Designing a minibinder for mouse resistin-like alpha

Resistin-like alpha is a small secreted mouse protein associated with type 2 immune responses. The site considered here spans its N-terminal helix and a neighboring set of beta strands and loops.

Target sequence: DETIEIIVENKVKELLANPANYPSTVTKTLSCTSVKTMNRWASCPAGMTATGCACGFACGSWEIQSGDTCNCLCLLVDWTTARCCQLS

The starting binder has 72 residues, forming three helices and a short strand: SLEETVEEIEELAEHLTPDALRRLARRAGEYLTAIERELVGPGAPNSTLTDPAAIAMFFIHVVLDPALIAKQ

Modelled complex:
Amino acid sequence: DETIEIIVENKVKELLANPANYPSTVTKTLSCTSVKTMNRWASCPAGMTATGCACGFACGSWEIQSGDTCNCLCLLVDWTTARCCQLS
Amino acid sequence: SLEETVEEIEELAEHLTPDALRRLARRAGEYLTAIERELVGPGAPNSTLTDPAAIAMFFIHVVLDPALIAKQ
Repeated sequence: DETIEIIVENKVKELLANPANYPSTVTKTLSCTSVKTMNRWASCPAGMTATGCACGFACGSWEIQSGDTCNCLCLLVDWTTARCCQLS
Repeated sequence: SLEETVEEIEELAEHLTPDALRRLARRAGEYLTAIERELVGPGAPNSTLTDPAAIAMFFIHVVLDPALIAKQ
């Protein structure tokens, strides 16, 4: 349902805009790095999550598989970069 | 609160298609990337963040991504 998708999107924006949503006891650290390969697949190290992908040949079509692997879906792709993050 | 909002999102997410979930999870990841660039600058290979909004966007990304849900 497109209406439900919009409601969720608005809730995400609300989190971004409202510091009162973040309890004063938040003590976690988010560590991020990039993994680049010269093919259509890039996988994050164990324990890390892929949060986004970038693809060569101006490919904007990608997906994340298993939560840790970027797959660039265009017919021709010369490199893939996964942005990998871990909360600790 | 973050916890209440995440619970509401999870309940609503039960009614969404995998494609919609992937779009929303991607949006959260894009917000995280934007916060990273603001805090550590573009092109930084590594970042270490304690910013609550960045952590919240990572958490939302994780709870919405169908690939992570299926990883159970």

All structures and outcomes here come from computation, with nothing measured in the lab. Each trial mutates the working design, meaning the best binder so far, and is compared with it. Mutations carry forward only when they bring a predicted gain.

1. L12Y+H15F+I60M leaves computed binding about the same. In the binder's first helix, Tyr12 keeps leucine's contacts with target Ile4, Val8 and Lys11 and adds Ile7, while Phe15 rests against target Ile4 as histidine did. In the third helix, Met60 reaches target Val12 as well as Leu15. This extra coverage of the target helix brings no net benefit.

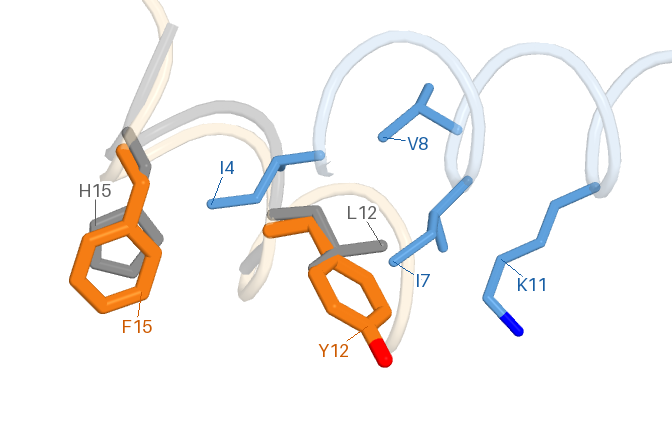
L12Y and H15F beside target Ile4, Ile7, Val8 and Lys11, with old side chains gray, new ones orange and target residues blue. In every panel, a dashed line is a polar contact in that particular model; some don't hold up in repeat predictions, and the text doesn't count them.

2. T17S+P45E+I69R is predicted to bind better. Binder loop residue Glu45 keeps a backbone hydrogen bond to target Arg83 and adds one to the backbone of target Ser34. Replacing proline frees a backbone NH, which may help the chains pair. However, binder Ser17 also begins to graze target Asp1, and Arg69, like isoleucine, has no steady partner, so the credit cannot be assigned. All three mutations enter the working design.

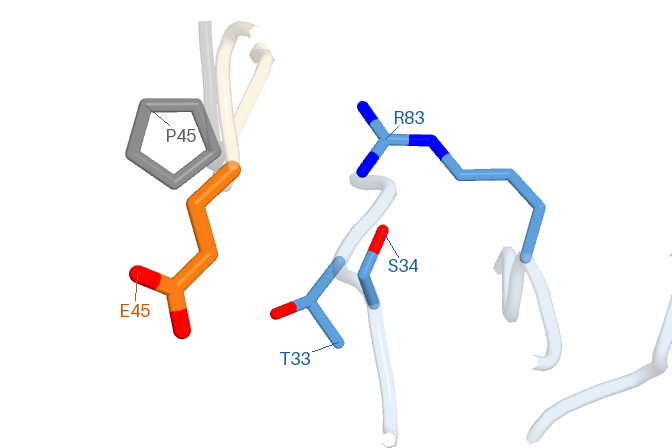
P45E with target Thr33, Ser34 and Arg83.

3. With F59L, computed binding goes up. Both side chains lean from the binder's third helix onto target Leu87, so the smaller leucine may simply fit there more comfortably. Farther away, binder Leu2 shifts its backbone hydrogen bonding from target Asn21 to Tyr22 and Pro23. The mutation is kept.

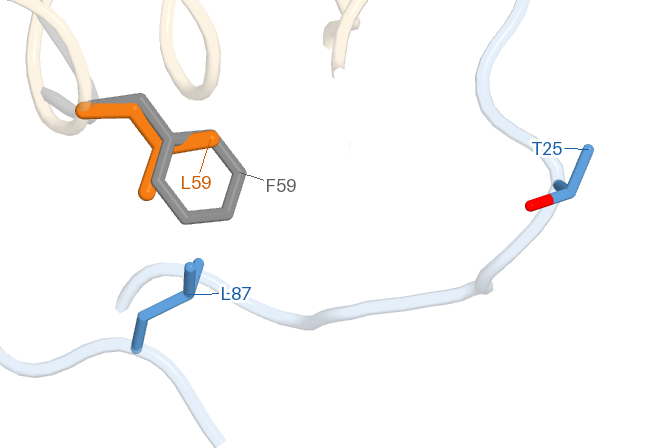
F59L with target Thr25 and Leu87.

4. H61Y is predicted to weaken binding. In the binder's third helix, His61 touches target Thr51 and hydrogen-bonds to the backbone of target Ala50. Tyrosine preserves both interactions and adds packing against target Thr49 and Ala50. Those contacts do not explain the predicted loss, and histidine stays.

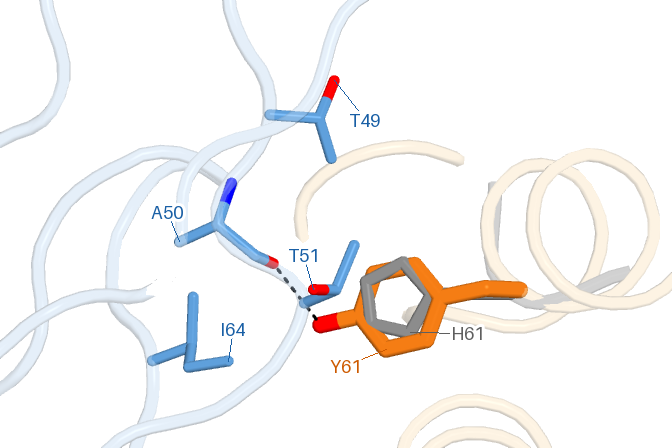
H61Y among target Thr49, Ala50, Thr51 and Ile64.

5. A20Q+R23S+E36L gives a predicted loss. All three sit in the binder's second helix. Gln20 gains hydrogen bonds to target Asp1 and Glu5, but Ser23 gives up the salt bridge to target Glu5. Binder Leu36 still touches target Cys32 but cannot form the salt bridge to Arg83. The missing charge pairs plausibly outweigh the new hydrogen bonds.

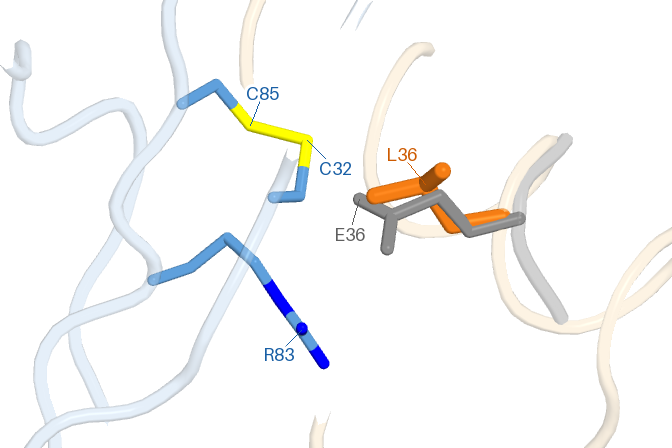
E36L near target Cys32, Arg83 and Cys85.

6. A67Y makes little difference to computed binding. Alanine in the binder's third helix already touches target Ser66, and the much larger tyrosine finds no further partner on that loop.

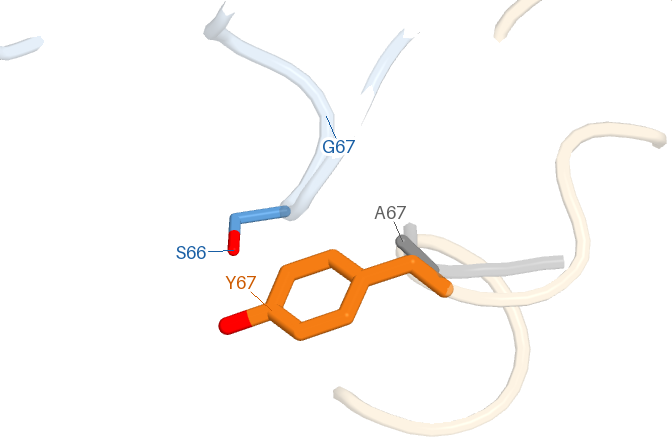
A67Y beside target Ser66 and Gly67.

7. A20Q+A44E+L49V is predicted to bind about as well as the working design. Binder Gln20 again bonds to target Asp1 and Glu5, while loop residue 44 only brushes target Arg83, even as glutamate. On the binder's strand, Val49 keeps the backbone bond to target Leu30 and adds packing there. Binder Arg27 loses its salt bridge to target Glu9, perhaps offsetting these additions.

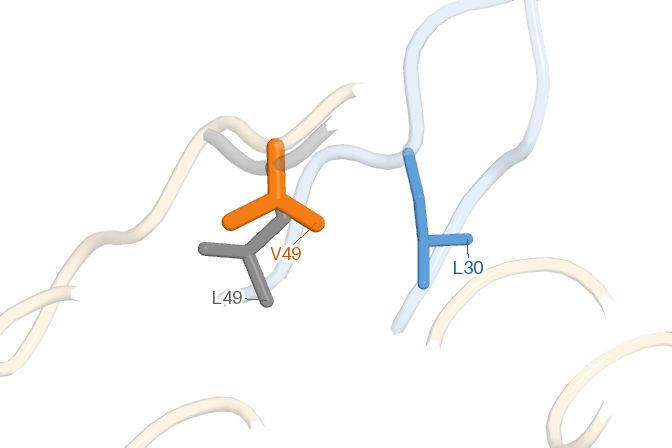
L49V next to target Leu30.

8. Y31R+R37E+D65M is predicted to diminish binding slightly. In the binder's second helix, Arg31 retains tyrosine's contacts with target Val12 and Leu16 and adds a salt bridge to Glu9, while position 37 has no steady partner either way. In the third helix, Met65 trades aspartate's faint contact with target Gly67 for packing against Ile64. These changes look favorable, leaving the result unexplained.

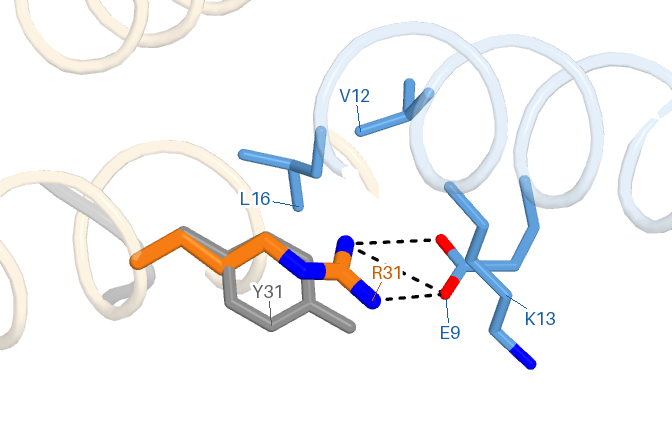
Y31R with target Glu9, Val12, Lys13 and Leu16.

9. After T5V, computed binding holds steady. Swapping a hydroxyl for a methyl lets this residue in the binder's first helix touch target Tyr22 as well as Leu15, but the similarly shaped threonine appears to serve just as well.

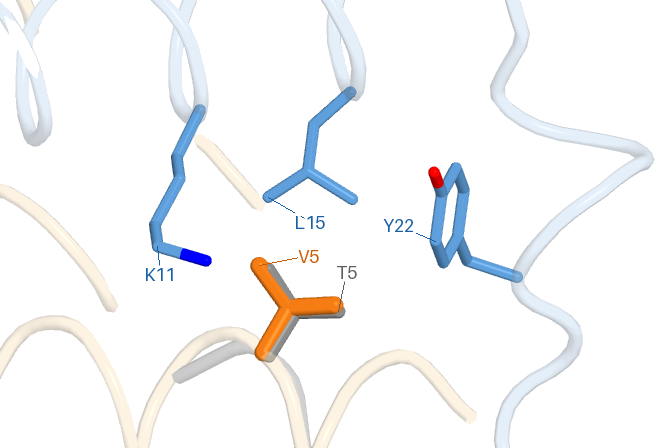
T5V near target Lys11, Leu15 and Tyr22.

10. R23S+N46D+M57F is predicted to bind worse. Asp46 on the binder's strand keeps the hydrogen bond to target Thr33, and Phe57 in the third helix meets target Val12 and Leu16 as methionine did. Binder Ser23 again forfeits the salt bridge to target Glu5. Its presence in two predicted losses makes R23S a suspect, though neither trial isolates it.

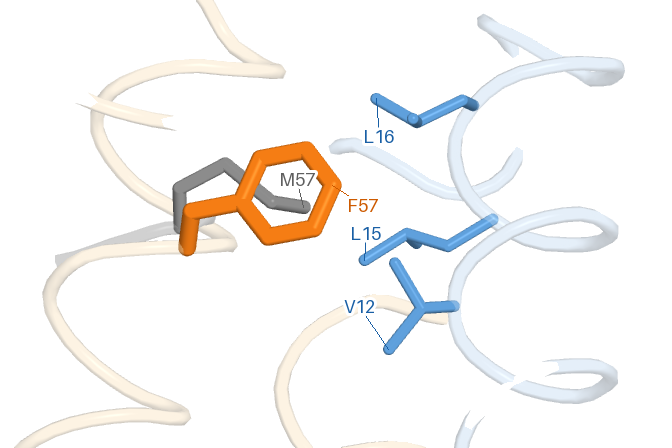
M57F facing target Val12, Leu15 and Leu16.

11. L2D has essentially no predicted effect. Near the binder's N terminus, leucine touches target Leu15 and Ser24 and pairs with the backbone of Tyr22 and Pro23. Aspartate instead lies against target Leu15, Ala20 and Tyr22 and bonds to the backbone of Asn21. This end of the binder seems able to settle in several comparable ways.

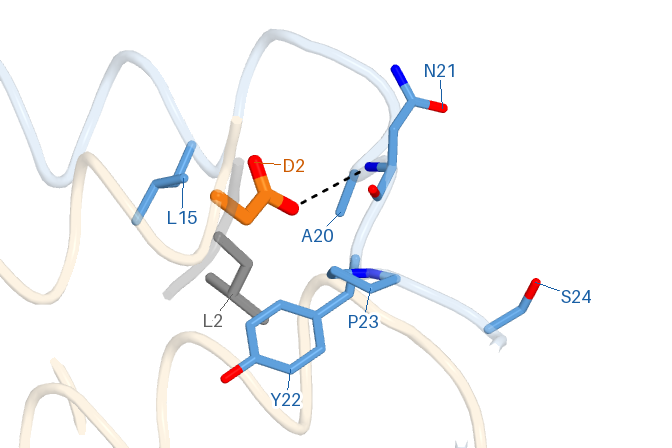
L2D with target Leu15 and the stretch from Ala20 to Ser24.

12. With L2I+T5V+H61Y, computed binding stays about level. Binder Ile2 trades target Leu15 for packing against Tyr22 and keeps the backbone bond to Pro23. Binder Val5 touches both target Leu15 and Tyr22, and Tyr61 again spreads across target Thr49, Ala50 and Thr51. Since H61Y alone gives a predicted loss, the first-helix mutations may compensate for it.

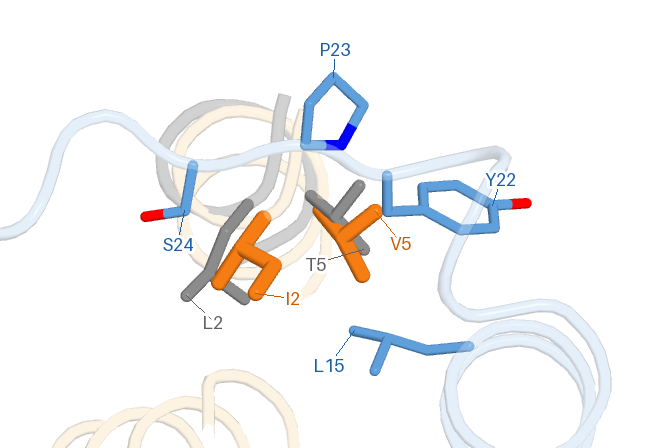
L2I and T5V beside target Leu15, Tyr22, Pro23 and Ser24.

13. R26L brings neither a predicted gain nor a loss. Arginine and leucine both reach from the binder's second helix to target Trp62, suggesting that this contact needs a hydrocarbon surface more than a positive charge.

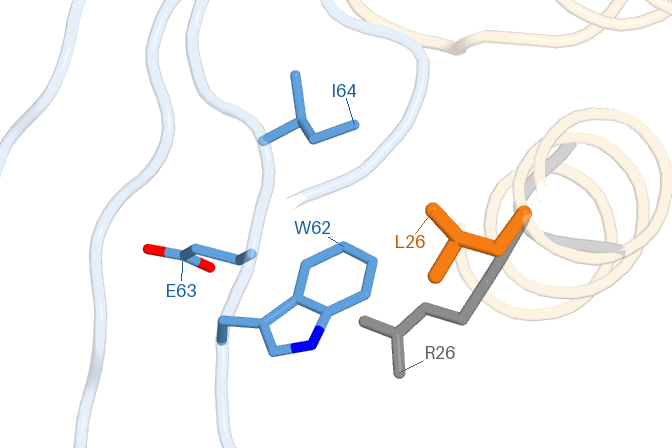
R26L near target Trp62, Glu63 and Ile64.

14. With A20Q+G29S+L49V, computed binding goes down. Binder Gln20 and Val49 repeat their contacts from the neutral seventh trial. In the second helix, Gly29 only skims target Thr51, whereas serine presses against it and bonds to its backbone. There may be too little room for a side chain, although the absence of A44E also separates this trial from that one.

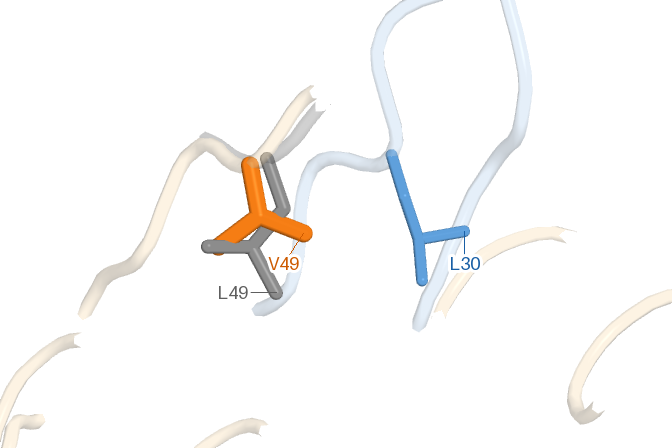
L49V and target Leu30.

15. N46H leaves predicted binding much as it is. Histidine takes over asparagine's hydrogen bond from the binder's strand to target Thr33, so the two polar side chains apparently do the same job.

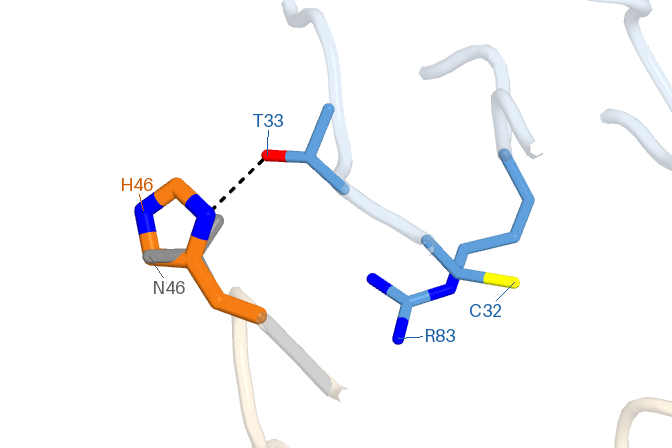
N46H with target Cys32, Thr33 and Arg83.

16. L49I+I55F+H61M is predicted to weaken binding. Binder Ile49 maintains the backbone pairing with target Leu30, and Phe55 in the third helix adds target Val26 to its contacts with Lys28 and Leu87. Binder Met61 still touches target Thr51 but loses the hydrogen bond to Ala50. That could contribute, as could phenylalanine's bulk, but H61Y shows that keeping the bond is not enough by itself.

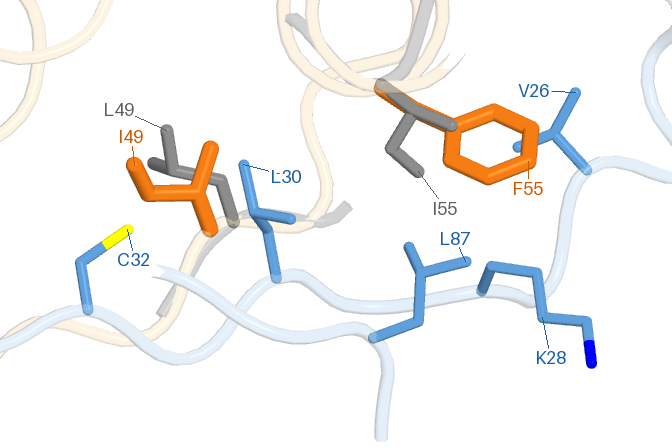
I55F and L49I among target Val26, Lys28, Leu30, Cys32 and Leu87.

17. Y31R+R37E+P66R is predicted to boost binding slightly. Binder Arg31 again adds a salt bridge to target Glu9 while covering Val12 and Leu16. Binder positions 37 and 66 have no lasting target contact before or after. The difference from the eighth trial is P66R in place of D65M, so keeping Asp65 or removing a proline from the third helix may help; nearby, binder Arg69 now meets target Ser66. All three mutations are kept.

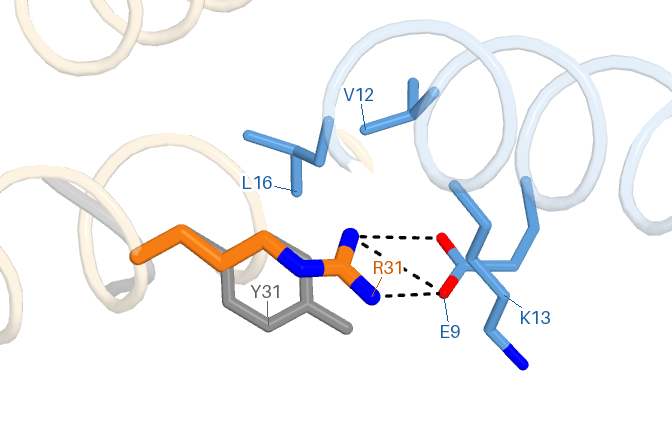
Y31R alongside target Glu9, Val12, Lys13 and Leu16.

18. S47A is predicted to bind about equally well. This residue of the binder's strand pairs with target Cys32 through backbone atoms, which alanine supplies just as serine does. The working design keeps serine.

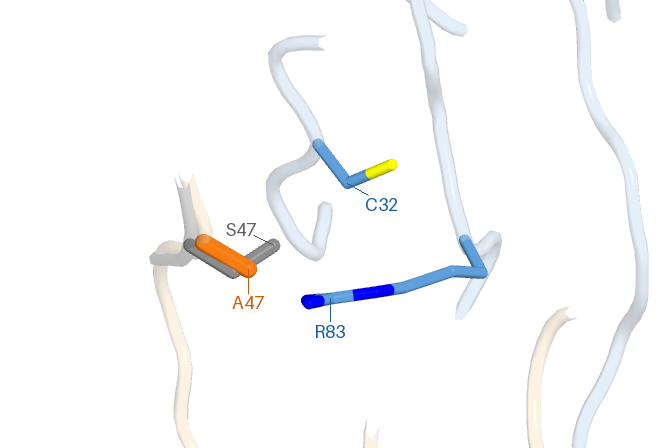
S47A near target Cys32 and Arg83.

The best design overall comes from trial 17. It carries T17S+Y31R+R37E+P45E+F59L+P66R+I69R and is predicted to bind far better than the starting binder, with a confidently modelled interface.

Final sequence: SLEETVEEIEELAEHLSPDALRRLARRAGERLTAIEEELVGPGAENSTLTDPAAIAMFLIHVVLDRALRAKQ

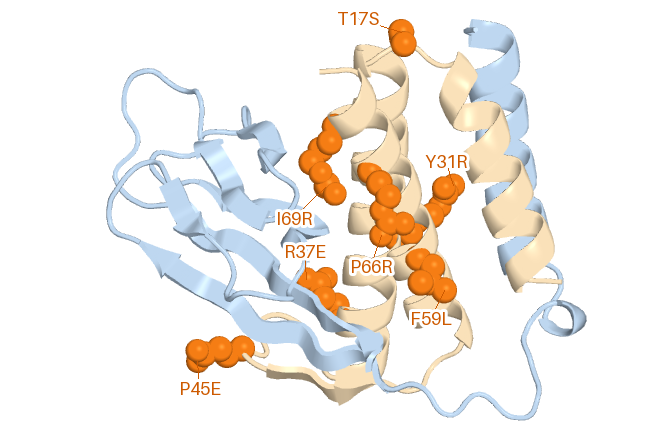
The final complex, with the target pale blue, the binder pale orange and side chains that differ from the start as orange spheres.

The predictions favor a binder that holds the target's helix and strands together. Along the helix, nonpolar side chains at binder positions 9, 12, 16, 24, 57 and 60 cover target Ile4, Val8, Val12 and Leu16. Binder arginines meet the acidic residues alongside: Arg23 pairs with target Glu5, and Arg27 and Arg31 with target Glu9.

At the strands, the favored design pairs the backbone of binder residues 45, 47 and 49 with target Ser34, Cys32 and Leu30, which argues against proline at 45. Binder Leu32, Ile55 and Phe58 supply hydrophobic packing, and an acidic side chain at 36 meets target Arg83. The clearest preferences, each shown by a single mutation, are leucine over phenylalanine at binder position 59 and histidine over tyrosine at 61.

The predictions disfavor combinations that remove the salt bridges at binder positions 23 and 36, put serine in place of Gly29, or join Ile49 and Phe55 with Met61, though individual blame remains uncertain. Binder positions 2, 5, 26, 46, 47 and 67 tolerate the single mutations tried. Larger side chains and extra contacts alone are no reliable route to a predicted gain.